Interviewer: The target is alanine--glyoxylate transaminase from Teladorsagia circumcincta.

Target sequence: MSDSREGLQYLFKTKSNYTFAVSGTGHAGMECALVNLLERGDVFLVVEIGIWGKRAADLGSRMGATVHTVTAPHGQAVEKEAIEEALAKYKPAVLFVCHGESSTGVQQPLDGLGEACARHGTLLLVDTVASIGGAEFRMDEWGVDCVYAATQKVLNAPPGLAPISFSDKAV

Starting nanobody, numbered sequentially along the chain: QVQLVETGGGLVQPGGSLRLSCTASGFTSSNYLMTWYRQAPGKQRELVAVILYSLGLANYTDSVRGRFTISRDNTKNMVYLQMNSLKPEDTAVYYCNVLGSSSWGQGTQVTVSS

Modelled complex:
């Protein structure tokens, strides 16, 4: 366990001790993140740039969260200013962002988003299933509170695992 | 929602042991992170241990590492905290919860006193 955890900590660029692997695909990672970060009645904000954002919004709604979305025209990332306006307006417990949206090919910039979430008391959740290993990701430096991926993308490990890490703030 | 009830607290001498139990119901997923927190009088609640319920993977705050063990029994829907080598500093009300839940039970009192 410790050797595997250290590899996942390196992958996500985190020192977090709350770094695990759950059984399943990226969907299992998403479910693990949401069942542990949201409770009924929480406000959940989703940067919806493709199918993964739609799935996160649907799962949050099924869990009883009040879900809001921030969107952009198809094939475009959402502007940081629009995200920050939504953070201020809705005061969500959790903001979901898919870093690389495989359904559209869009990469969502994360610059300054961790700081914005911290200012609003919001936990930042990032899906890196399509982006990890191909795009830079630094959990701790970027202020990300929960991240998940899938092993087929990023590790020389058996398929069917979804690495996930939670910040100290999230626990 | 998940319902959690803590039991097993008591008075114990320094160096002693206790096992706390957490009865859980209402699980909708096996991927909950189950936790033990504690709160001493006049202090903020602090995380003690966490376990990924599905696989039994655990971690601990540094002050209890090597002395406390969190575990679960899938067949009984139970989460446990085995506390060994207890110190007066471990005196607190102990709470079991799901990570991220804002709903807290009454907890169970652990008092370590000579």

Designer: All structures and outcomes here are computed, and none has been confirmed by experiment.

Interviewer: What does N59->Q do in the nanobody's CDR2?

Designer: Predicted binding is stronger. N59 rests against target N17 and hydrogen-bonds to its backbone. Glutamine gives up that bond but touches both N17 and the target's R5, so its extra reach probably helps. This variant becomes the baseline.

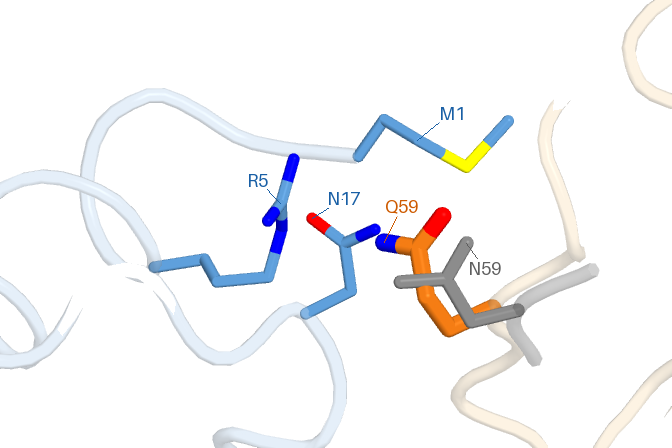
N59->Q near target M1, R5 and N17, with the old side chain gray, the new one orange and target residues blue. Throughout, dashed lines are the polar contacts of just the one model drawn; the text goes by what most predictions agree on, which may be fewer bonds.

Interviewer: And Y32->G, in CDR1?

Designer: That is computed to be strongly unfavorable. The tyrosine lies against V35 on a target helix, and with glycine no reliable binding pose emerges. Removing the ring probably uncovers that valine and may also loosen the loop.

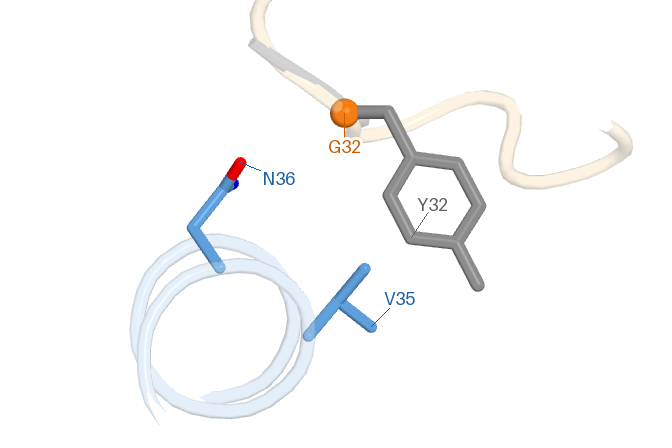
Y32->G beside target V35 and N36.

Interviewer: How does L55->F fare in CDR2?

Designer: Predicted binding weakens. Leucine only grazes the target strand at A21, V22 and S23. Phenylalanine settles against V22 and S23, but the binder's S29 loses a hydrogen bond to target E31. The ring may gain its contact at the expense of CDR1's fit.

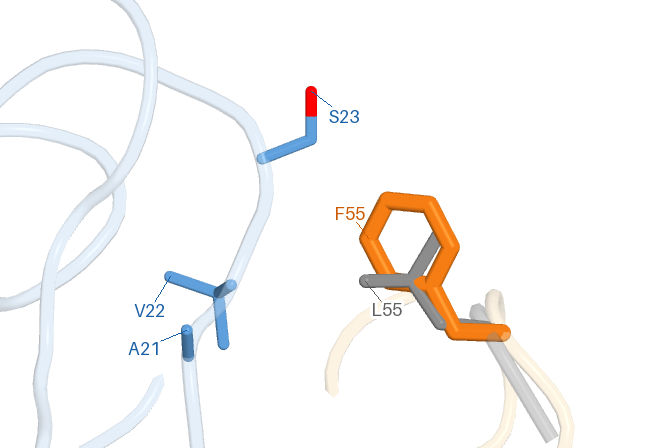
L55->F beside target A21, V22 and S23.

Interviewer: What about Y32->E?

Designer: Predicted binding is much weaker, and the complex has no dependable arrangement. A carboxylate is a poor substitute for a ring against target V35, and the target's nearby E39 may repel it.

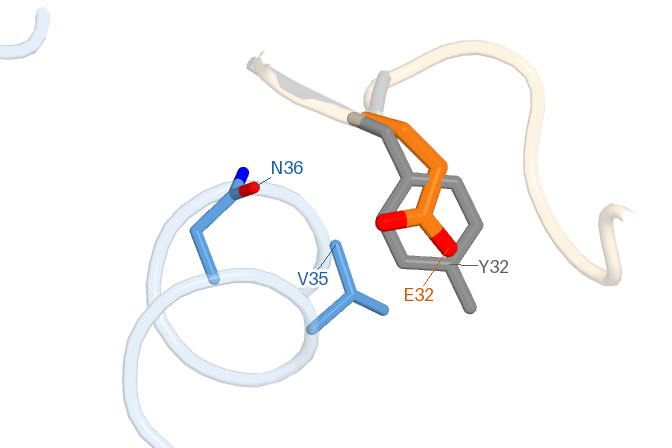
Y32->E with target V35 and N36.

Interviewer: What happens with L52->M in CDR2?

Designer: The swap is computed to be unfavorable. Methionine keeps leucine's contacts with target F20 and V22 and also reaches C32. Elsewhere, binder Q59 gains a hydrogen bond to target R5, while binder N31 loses touch with V22. These contacts don't clearly explain the decline, though branched, less flexible leucine may fit better.

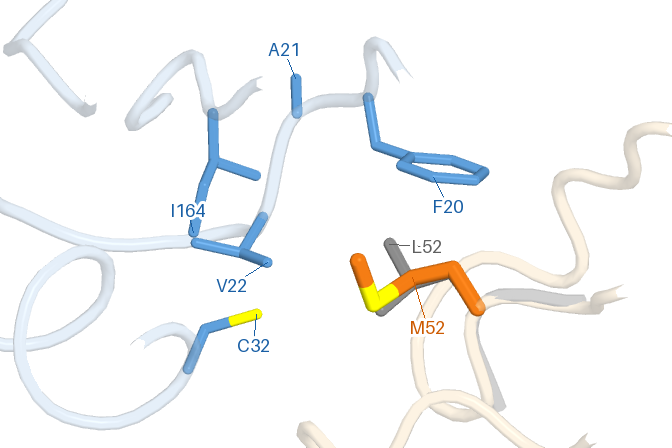
L52->M among target F20, A21, V22, C32 and I164.

Interviewer: And L33->F, in CDR1?

Designer: Predicted binding is weaker. Leucine nestles against target F20, N36 and F166, with its backbone hydrogen-bonded to N36. Phenylalanine keeps all that and adds C32, but other contacts disappear: binder S29 with target E31, N31 with V22, and L52 with F20. The bigger ring seems to push its neighbors out of place.

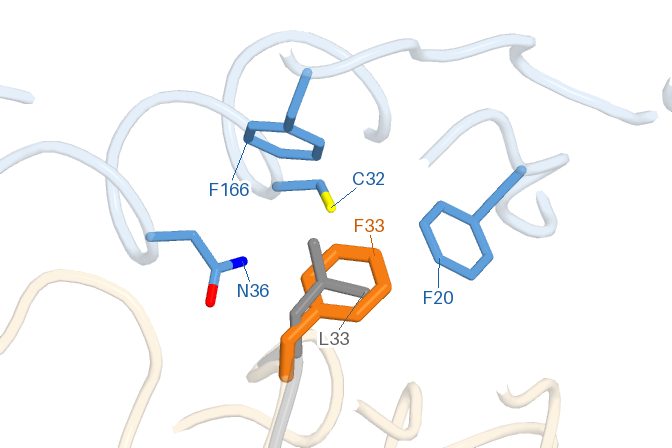
L33->F among target F20, C32, N36 and F166.

Interviewer: What comes of L57->E in CDR2?

Designer: It is computed to be favorable. Leucine merely brushes target F20 and A21, whereas glutamate lies against F20 and hydrogen-bonds to the backbone of A21. Its carbon stem can cover the ring while its tip accepts a bond from the strand, which probably outweighs the lost contact between binder N31 and target V22. The baseline now has Q59 and E57.

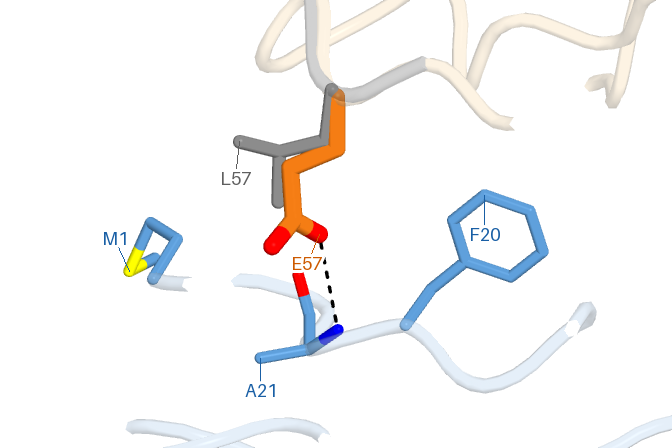
L57->E near target M1, F20 and A21.

Interviewer: What does S102->K do in CDR3?

Designer: Predicted binding is about the same, so the baseline keeps serine. S102 hydrogen-bonds to target E39 through both backbone and side chain. Lysine retains only the backbone bond and forms no salt bridge, though general attraction to the glutamate might compensate.

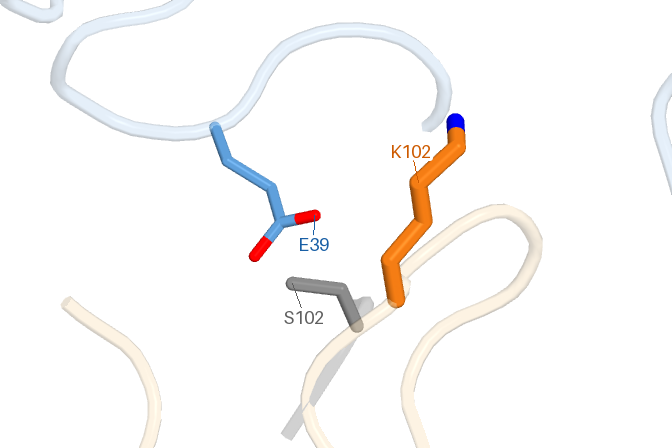
S102->K beside target E39.

Interviewer: And L99->D, in the same loop?

Designer: Predicted binding falls sharply, with no trustworthy pose. Leucine sits against target N36, F166 and V171, a largely nonpolar patch. Aspartate would have to shed water there without an opposite charge to pair with, a likely heavy cost.

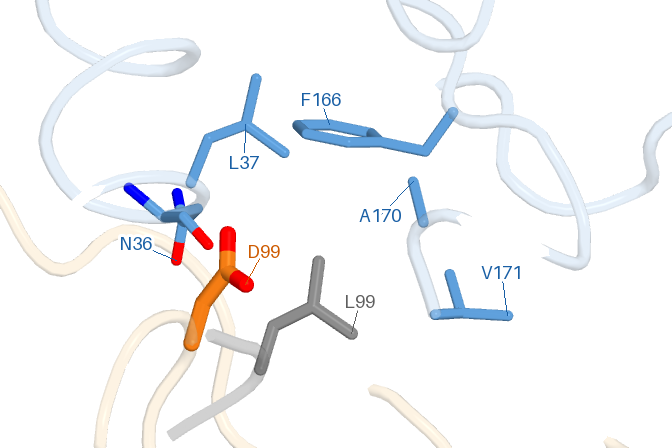
L99->D, with the variant laid onto the earlier design's pose, near target N36, L37, F166, A170 and V171.

Interviewer: How does Y32->K turn out?

Designer: It is computed to be unfavorable, though less so than glycine or glutamate. Lysine trades the ring's packing on target V35 for a hydrogen bond to that residue's backbone and a salt bridge with E39. Binder Q59 gains a bond to the backbone of target T19, but binder R65 comes close to the similarly charged target R5. Taken together, the swaps at 32 suggest that covering V35 matters more than adding polar bonds.

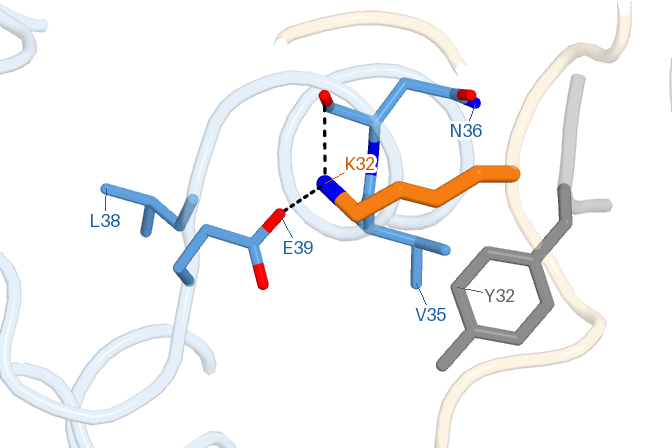
Y32->K near target V35, N36, L38 and E39.

Interviewer: What about S102->V?

Designer: Predicted binding weakens. The backbone bond to target E39 survives and the side-chain bond goes. Lysine loses that bond too without a penalty, so the likelier explanation is that valine offers the charged glutamate nothing in its place.

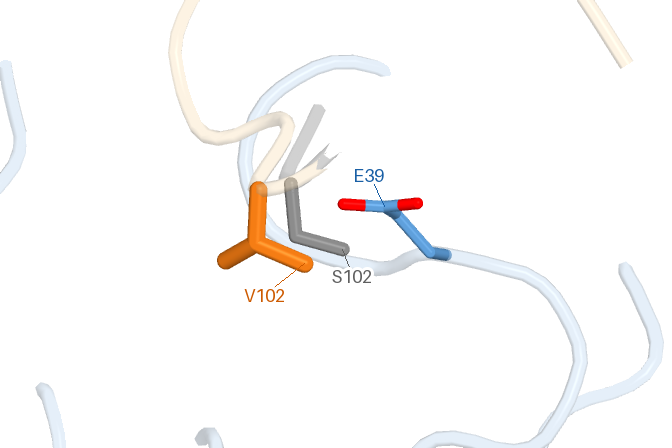
S102->V next to target E39.

Interviewer: And L33->K?

Designer: This swap is computed to be very unfavorable, leaving the binder without a credible placement. Lysine would bring a charge to where leucine meets target F20 and F166, and burying it between those rings is probably costly.

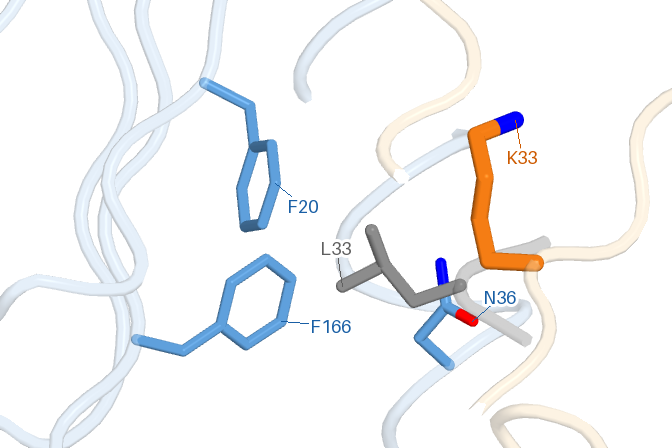
L33->K, with the variant laid onto the earlier design's pose, near target F20, N36 and F166.

Interviewer: What does G100->S do in CDR3?

Designer: Predicted binding is stronger. Glycine makes a backbone-to-backbone hydrogen bond with target N36. Serine instead rests against N36 and bonds to the backbone of V35. A small hydroxyl seems well suited to this end of the target helix, and serine may also steady the loop. It joins the baseline.

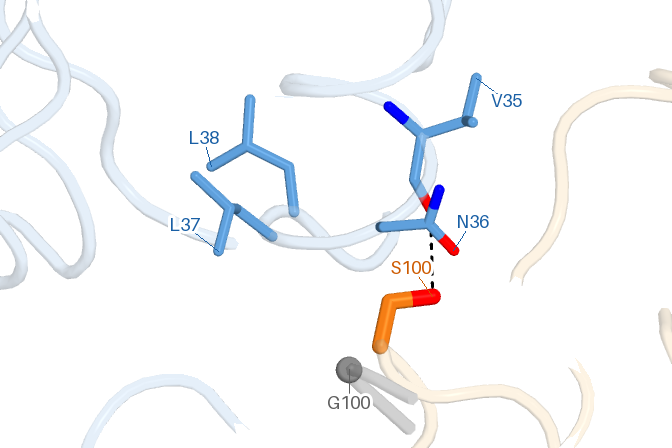
G100->S near target V35, N36, L37 and L38.

Interviewer: And L99->F?

Designer: That is computed to be favorable. Phenylalanine touches the same target residues as leucine, N36, F166 and V171, and plausibly fills the space more completely. Next door, binder S100 gains a backbone-to-backbone bond with N36 and a contact with L38, although binder Q59 loses contact with target Y18. F99 is carried forward.

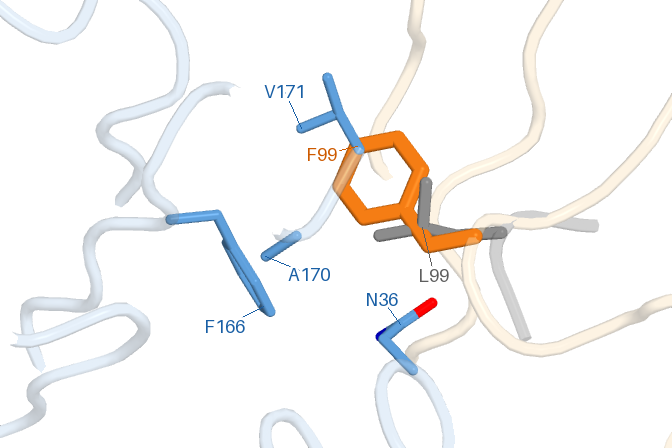
L99->F among target N36, F166, A170 and V171.

Interviewer: How does F99->Y compare?

Designer: Predicted binding is far weaker. Tyrosine holds no consistent contact with the target, and binder S100 loses both interactions it just gained, while Q59 returns to target Y18. The added hydroxyl may find neither room nor a partner in phenylalanine's site.

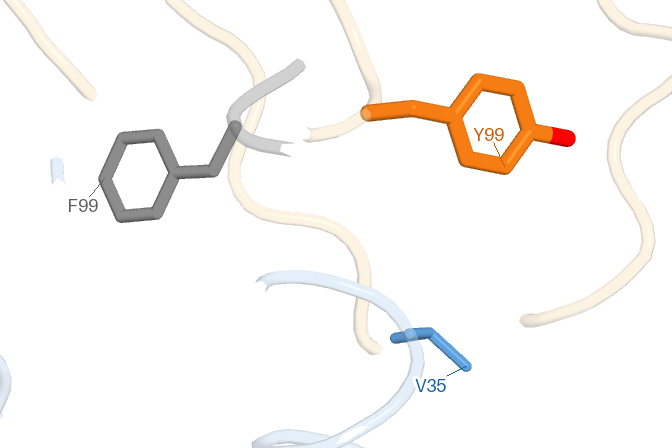
F99->Y, with the old binder laid onto the new pose, shown with target V35.

Interviewer: What about F99->W?

Designer: It is computed to be strongly unfavorable. Tryptophan keeps phenylalanine's contacts, adds target Y18 and A170, and hydrogen-bonds to the A170 backbone, while binder S100 loses contact with L38. The contacts alone don't account for so large a drop. The double ring may be too bulky to sit without strain.

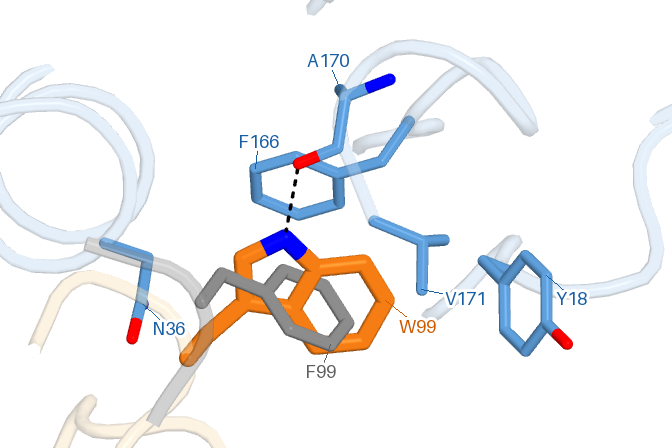
F99->W among target Y18, N36, F166, A170 and V171.

Interviewer: And S102->D?

Designer: Predicted binding is weaker. Aspartate keeps the backbone bond to target E39, but replaces serine's side-chain bond with a negative charge close to that glutamate. Repulsion is the likely cause.

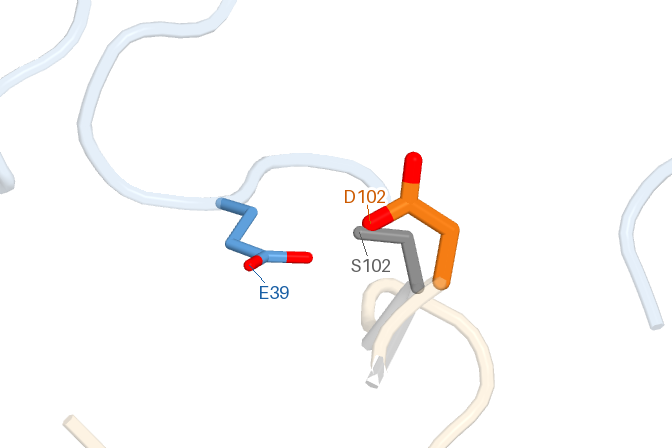
S102->D beside target E39.

Interviewer: Which design comes out best overall?

Designer: The one carrying L57->E + N59->Q + L99->F + G100->S. Its predicted binding is much stronger than the starting nanobody's, and its interface is modelled with confidence.

Final sequence: QVQLVETGGGLVQPGGSLRLSCTASGFTSSNYLMTWYRQAPGKQRELVAVILYSLGEAQYTDSVRGRFTISRDNTKNMVYLQMNSLKPEDTAVYYCNVFSSSSWGQGTQVTVSS

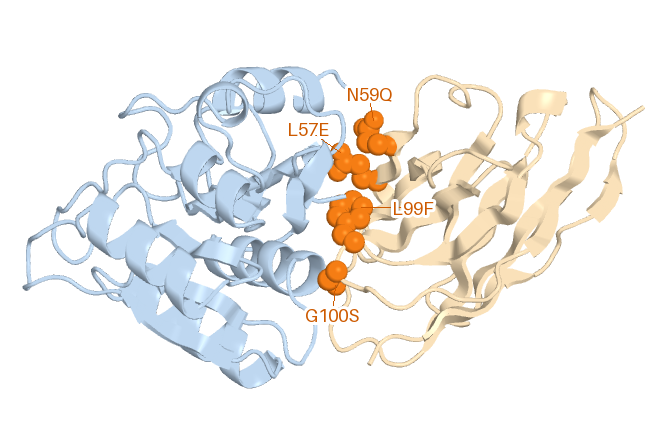
The whole final complex, with the target pale blue, the binder pale orange and the side chains that differ from the start as orange spheres.

Interviewer: So what does this target want from a binder?

Designer: The predictions favor closely fitted nonpolar side chains at the center. That means binder Y32 over target V35, L33 against F20 and F166, L52 against V22, and F99 against N36, F166 and V171. The binder's L47 and V50 also cover target Y18, and N31 bonds to E31 and N36, but those positions are untested.

Around that center, they favor polar residues that reach a partner: binder E57 bonding to the A21 backbone, Q59 extending to R5 and N17, and S100 bonding to the backbone at V35 and N36. Facing target E39, position 102 suits serine and tolerates lysine.

They disfavor charge at binder positions 32, 33 and 99, glycine at 32, and valine or aspartate at 102. They also disfavor phenylalanine at 33 or 55, methionine at 52, and tyrosine or tryptophan at 99. Several of those swaps add contacts and still weaken predicted binding, so a side chain's fit with its neighbors appears to matter more than how much of the target it touches.